Substitutions in a nanobody against a macro domain protein

The target is a macro domain-containing protein from an unclassified Candidatus Accumulibacter.

Target sequence: MKLLLHTDYADDLSLFEEYKTALPFDSEAEKCSALDVLLSAVKDPLSRLRAPAAMSYEDRRMLLHAALNILQPGFLKETEIEALNRLLQTELAEKKIVDVNDLVRNAKRAGSTLVSILHGDITKLRIDSIVNAANNQMLGCFQPLHKCIDNAIHTAAGVQLRDDCDAIMRRQGFPEPTGQAKITRAYNLPSKFVLHT

Starting nanobody, numbered sequentially along the chain: EVQLVESGGGLVQAGGSLRLSCVASGISIRRSLLAWYRQPPGNERDWVATIFRSLTDYADSVKGRFTVSRDNAKNTLYLQMNSLEPEDTATYYCWDFFRQIWGQGTLVTVSS

A model of the two together, with the target as the first chain:
Amino acid sequence: MKLLLHTDYADDLSLFEEYKTALPFDSEAEKCSALDVLLSAVKDPLSRLRAPAAMSYEDRRMLLHAALNILQPGFLKETEIEALNRLLQTELAEKKIVDVNDLVRNAKRAGSTLVSILHGDITKLRIDSIVNAANNQMLGCFQPLHKCIDNAIHTAAGVQLRDDCDAIMRRQGFPEPTGQAKITRAYNLPSKFVLHT
Amino acid sequence: EVQLVESGGGLVQAGGSLRLSCVASGISIRRSLLAWYRQPPGNERDWVATIFRSLTDYADSVKGRFTVSRDNAKNTLYLQMNSLEPEDTATYYCWDFFRQIWGQGTLVTVSS
């Protein structure tokens, strides 16, 4: 077993290939239908619980969020992943995205480095990389609706982020040591990469 | 520190009624998605009923006979079981989806 470097897994995970984001849904009806399909797909993590059809969209979406927080890697089928990616892109299109180039205009120089302070949500930042405060298993926190950055990053990126982390950690064969990091594509986040440390 | 504890099981004759309770400690059930499951002897655990806010749903086999409810002030989930049949014999479990926890179960035996 050895500590993996990104060169050991980059090709397997298409790390440096541009991730082609899914198109948002064209209508509210398609969005609602996709949510119902996704809830049906995750009912095993819900312990065969049937979500009442009369639940509001917001409550059903919250239930999906909670279920996605606990899904094992590889759980969703390709068509379900596509539906989730379209849902996440639809939701992202409704958010205000901060571009790093707007921050650089007002940045302060510290030696050869430009530094900016942003008070905001890093899942809405268009930048090359963001840093995830991961645990040593790197699979997310597995706590439904937990409000931590690890959960927020995985929720916004979608399930392929956890799948990549799982593939890296399975190949490495031991927990990530303190002070080490792994890089992945960011999928549905506006950043290009996530650094997990 | 977070627990669900079922009670109210026992022996009852067919046609009878029982009320099961599930008391939560260490958490509030106020906005939880809660369910009852049952495991008949020698079988897998089956879904019985769900409650979320005011919405409820039931397995076809228990519709019209069982009623799920909760008392937020007592932090307790209930299952009222009426017109009991021998096939209702099982260990009954409560479950909180958001906390991913089960109770220990309470045995219900329905004699003919």

All structures and binding effects described here are inferred by computation, and none has been observed experimentally.

The starting design has no reliably modelled position on the target, so the partners of its CDR2 residue F52 are unknown. Is there any binding penalty from F52N?

Prediction: None, and no bonus either. The variant also lacks a reliable placement, so the tie says little about this position. The starting design remains the working design.

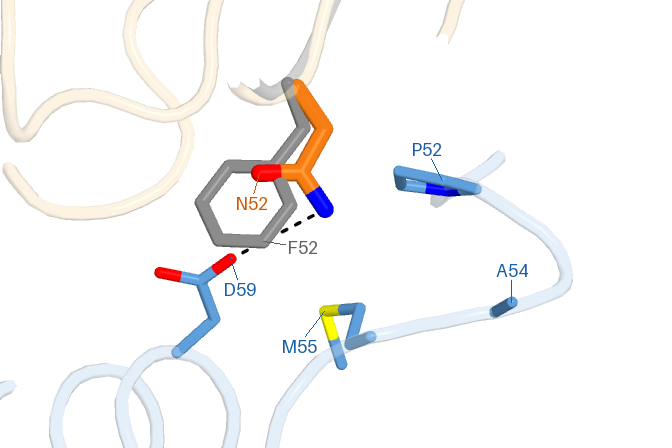
F52N near target P52, A54, M55 and D59, with the old binder laid onto the new pose; the old side chain is gray, the new one orange and the target's residues blue. Each close-up shows one of several predicted models, with close polar atoms joined by dashes; the text goes by what most predictions agree on, which may be fewer bonds.

Binder R53, next along CDR2, likewise has no known partners. Would you expect R53P to destabilise the binder–target complex?

Prediction: Yes, the complex is likely destabilised, and R53 stays. Proline removes a charge and restricts the backbone, but with neither design placed reliably, no contact explains the result.

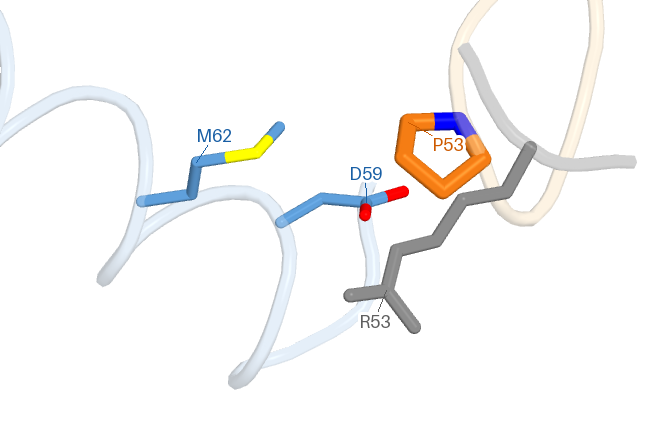
R53P near target D59 and M62, with the old binder laid onto the new pose.

Binder F97 lies in CDR3, its contacts also undetermined. Is F97R harmful or helpful to the complex with the target?

Prediction: Harmful, so F97 stays. An aromatic ring gives way to a flexible, positively charged side chain, but the binding arrangement is still too uncertain to show why that matters.

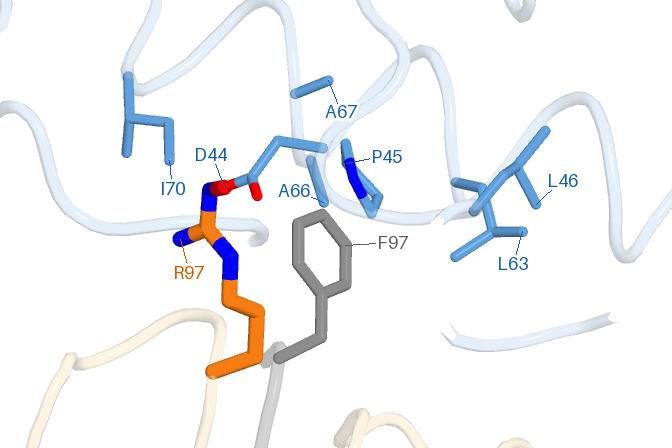
F97R near target D44, P45, L46, L63, A66, A67 and I70.

The neighbouring CDR3 residue, F98, has no established contacts either. Does F98G carry a binding penalty?

Prediction: Yes, a penalty, and F98 is retained. The variant has no dependable placement. Glycine may cost nonpolar surface or loosen the loop, though no contacts confirm this.

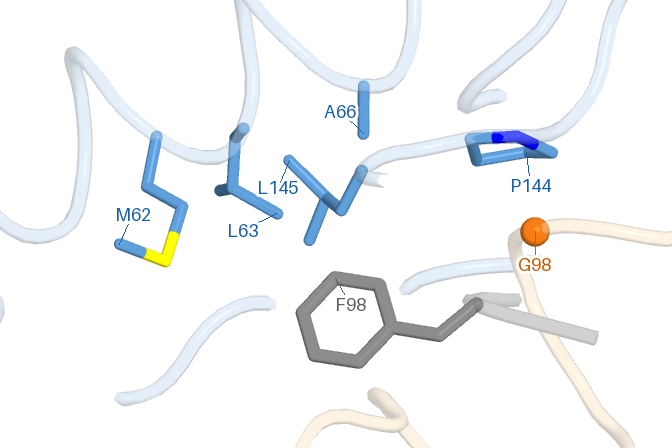
F98G near target M62, L63, A66, P144 and L145.

Binder L33 belongs to CDR1, and what it touches is unknown. Would you expect L33Y to destabilise the complex?

Prediction: No, the complex is likely stabilised by a large margin, and this variant becomes the working design. The nanobody now has a well-defined position on the target. Y33 rests against target L46, L49 and L63 and hydrogen-bonds to the backbone of L46. Tyrosine probably suits this site because its ring covers a patch of leucines while its hydroxyl can reach a polar backbone group.

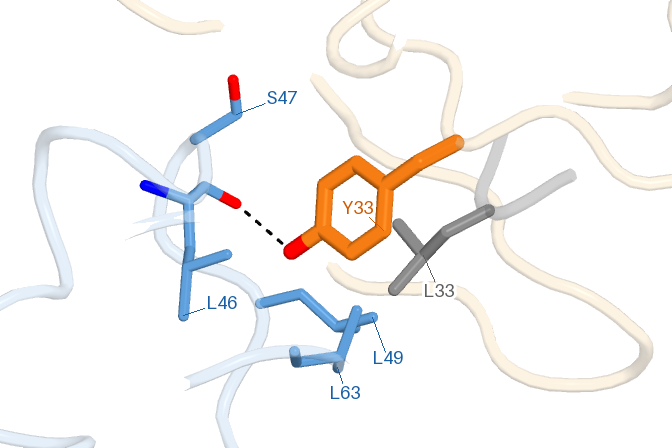
L33Y with target L46, S47, L49 and L63.

Binder Y33 now holds that leucine patch and the hydrogen bond to target L46. Is Y33W harmful or helpful?

Prediction: Very harmful, so Y33 stays. The model can no longer place the nanobody with confidence. Tryptophan is bulkier and lacks the hydroxyl. Since leucine also gives no defined complex, the site seems to need tyrosine's particular shape and polar tip more than greasiness alone.

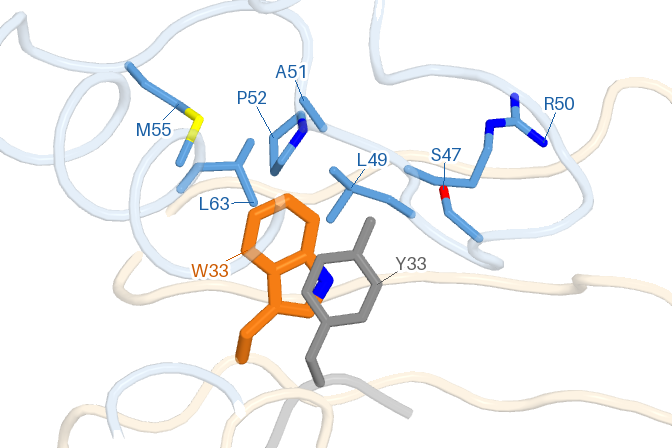
Y33W near target S47, L49, R50, A51, P52, M55 and L63.

In the working design, binder F52 lies against target L49, M55, M62 and L63. Is there any binding penalty from F52N in this setting?

Prediction: Yes, a large penalty, and F52 stays. The defined binding arrangement disappears. Small, polar asparagine is probably a poor match for this cluster of leucines and methionines. The same substitution likely looked neutral earlier because there was no settled interface to lose.

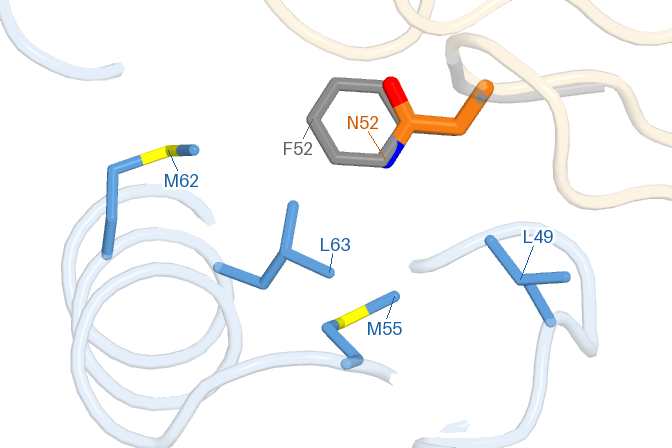
F52N with target L49, M55, M62 and L63, the variant laid onto the earlier design's pose.

Binder D57, in CDR2, only grazes target R48, L49 and R50. Would you expect D57P to destabilise the complex?

Prediction: Yes, the complex is likely much less stable, and D57 is kept. The variant has no trustworthy placement, which such light contacts do not readily explain. Proline may distort the backbone that supports CDR2, or the negative charge may matter near the target's arginines.

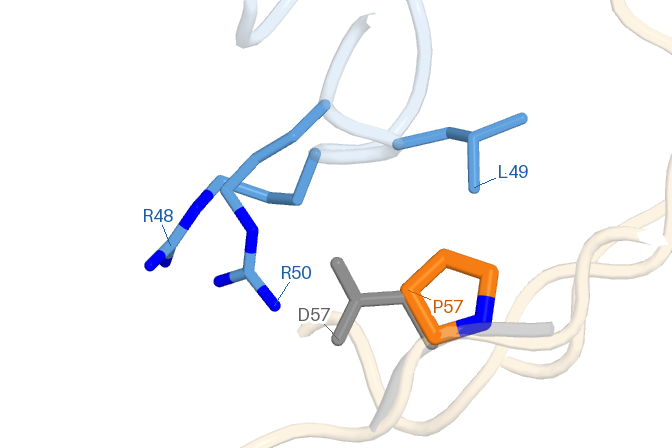
D57P with target R48, L49 and R50, the variant laid onto the earlier design's pose.

Binder F52 still occupies the nonpolar patch of target L49, M55, M62 and L63. Is F52L harmful or helpful?

Prediction: Strongly harmful, so phenylalanine remains. The complex again loses its defined geometry. Leucine is hydrophobic but smaller and branched, which suggests that the patch needs the reach and broad face of a ring.

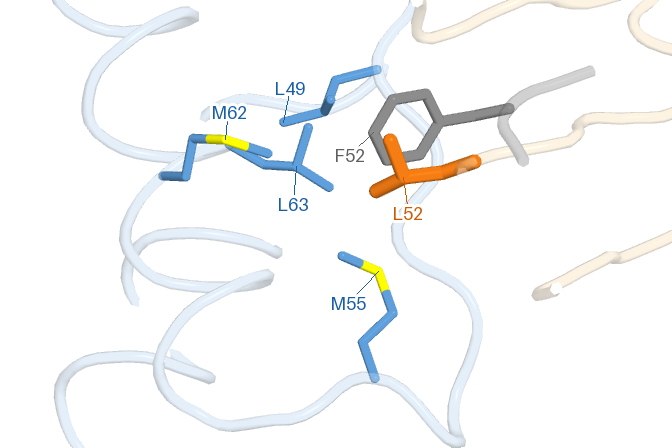
F52L near target L49, M55, M62 and L63.

Consider the same binder ring, F52, among the same target leucines and methionines. Does F52K bring a binding penalty?

Prediction: Yes, a heavy penalty, and F52 is unchanged. No convincing placement remains. Like asparagine and leucine, lysine offers no ring, and it would probably also bring a charge into nonpolar surroundings.

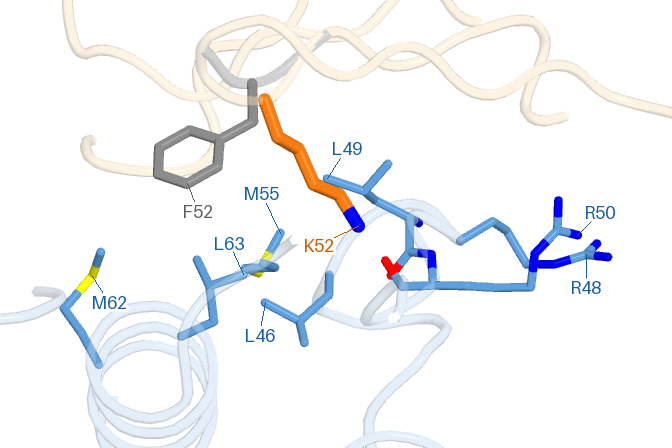
F52K with target L46, R48, L49, R50, M55, M62 and L63, the variant laid onto the earlier design's pose.

Binder R53 now leans on target D59 and forms a salt bridge with it. Would you expect R53M to destabilise the complex?

Prediction: Yes, the complex is likely destabilised severely, so R53 stays. The nanobody's position becomes uncertain. Methionine keeps a long side chain but cannot pair with aspartate, so the charge appears important. The earlier setback with proline is consistent with this.

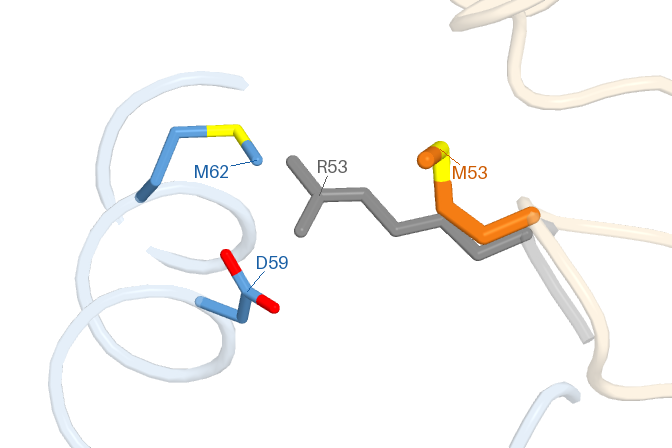
R53M with target D59 and M62, the variant laid onto the earlier design's pose.

Binder L55, in CDR2, touches target P52 and M55. Is L55F harmful or helpful to the complex?

Prediction: Helpful, and the variant becomes the working design. F55 keeps those contacts and also reaches target R50. A larger, flat side chain probably covers more of this loop, and both proline and methionine are good partners for aromatic rings.

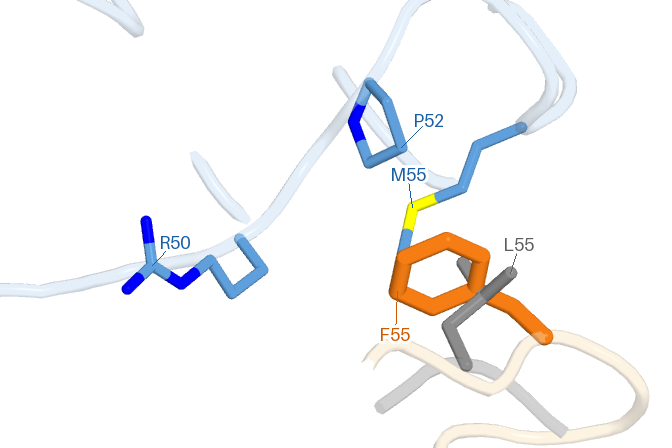
L55F with target R50, P52 and M55.

Binder F98 now sits against target L63, A66 and L145. Is there any binding penalty from F98L?

Prediction: Yes, a penalty, so F98 stays. L98 gives up those partners and touches target P144 instead. Nearby, binder F97 trades target A66 for L46, and binder Q100 loses target P144. Together with the glycine result, this suggests that a large side chain is needed to span the space between the target's helical surface and the loop carrying L145.

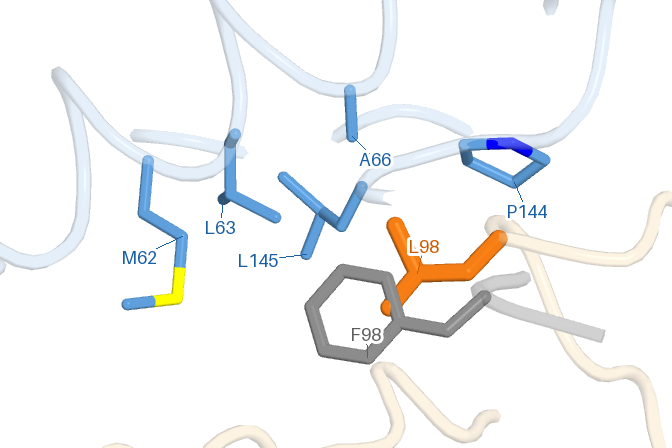
F98L with target M62, L63, A66, P144 and L145.

Binder F97 contacts target L49, L63, A66 and A67, all nonpolar. Would you expect F97E to destabilise the complex?

Prediction: No, the complex is likely stabilised, and E97 enters the working design. The nanobody shifts on the target. E97 lies along target L46, R48 and L49 and hydrogen-bonds to the backbone of S47, R48 and L49. A carboxylate can accept bonds from a loop's backbone NH groups, which neither phenylalanine nor the arginine tried earlier can do.

The shift also brings binder R31 and F52 against target L145, and binder R53 against target M62. Meanwhile binder F52 loses target M55, binder F98 loses target L145, and binder Q100 loses target P144. The predicted gain may therefore reflect the new seating as well as the hydrogen bonds.

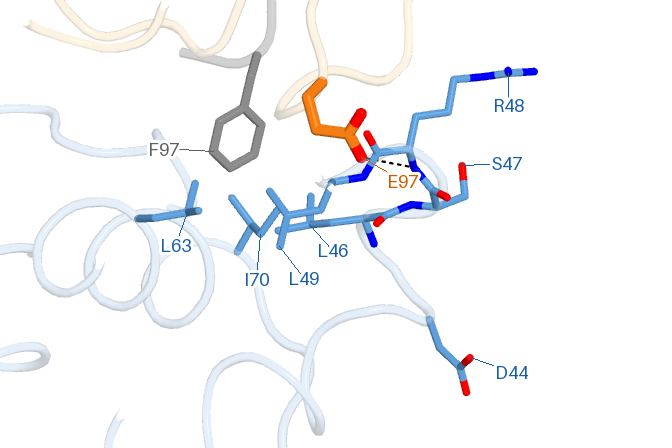
F97E with target D44, L46, S47, R48, L49, L63 and I70.

After that shift, binder F52 touches target D59, M62, L63 and L145. Is F52W harmful or helpful?

Prediction: Helpful, and W52 is carried forward. It keeps those partners, regains target M55 and hydrogen-bonds to the backbone of target D59, although binder E97 loses its bond to target L49. Tryptophan probably fills the patch more completely while its ring NH supplies a donor. This fits the poor predictions for asparagine, leucine and lysine, none of which is aromatic.

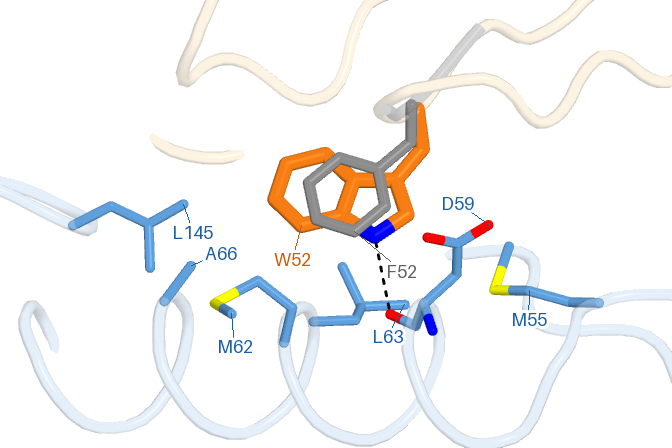
F52W with target M55, D59, M62, L63, A66 and L145.

This last working design is the best overall. It carries L33Y, F52W, L55F and F97E, has a confidently modelled interface, and is predicted to bind far better than the start.

Final nanobody: EVQLVESGGGLVQAGGSLRLSCVASGISIRRSYLAWYRQPPGNERDWVATIWRSFTDYADSVKGRFTVSRDNAKNTLYLQMNSLEPEDTATYYCWDEFRQIWGQGTLVTVSS

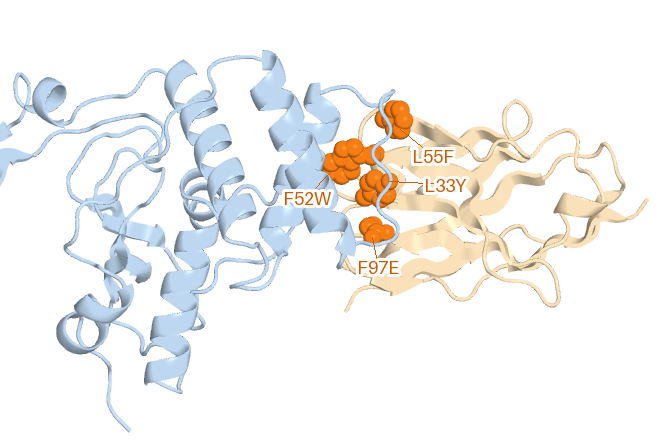
The whole final complex, with the target pale blue, the binder pale orange and the side chains that differ from the start as orange spheres.

Against this target, the predictions favor aromatic side chains over the nonpolar surface around target L63, each matched in size to its site. Tyrosine at binder position 33 meets target L49, R50 and L63, and in the final model its hydrogen bond goes to the backbone of R50. Tryptophan at binder position 52 covers target M55, D59, M62, L63 and L145. Phenylalanine at binder position 55 lies on target P52, A54 and M55, and phenylalanine at binder position 98 reaches target L46, L63, A66, I70 and P144.

They also favor arginine at binder position 53, paired with target D59, and glutamate at binder position 97, bonded to the backbone of target S47 and R48. Other contacts, whose importance is untested, come from binder Y37, W95 and W102 on target R48, binder W47 on target R50, binder R31 on target L145 and binder R99 on target P144. In the binder, the predictions argue against smaller or non-aromatic residues at 52 and 98, tryptophan or leucine at 33, loss of the positive charge at 53, arginine at 97, and proline at 53 or 57.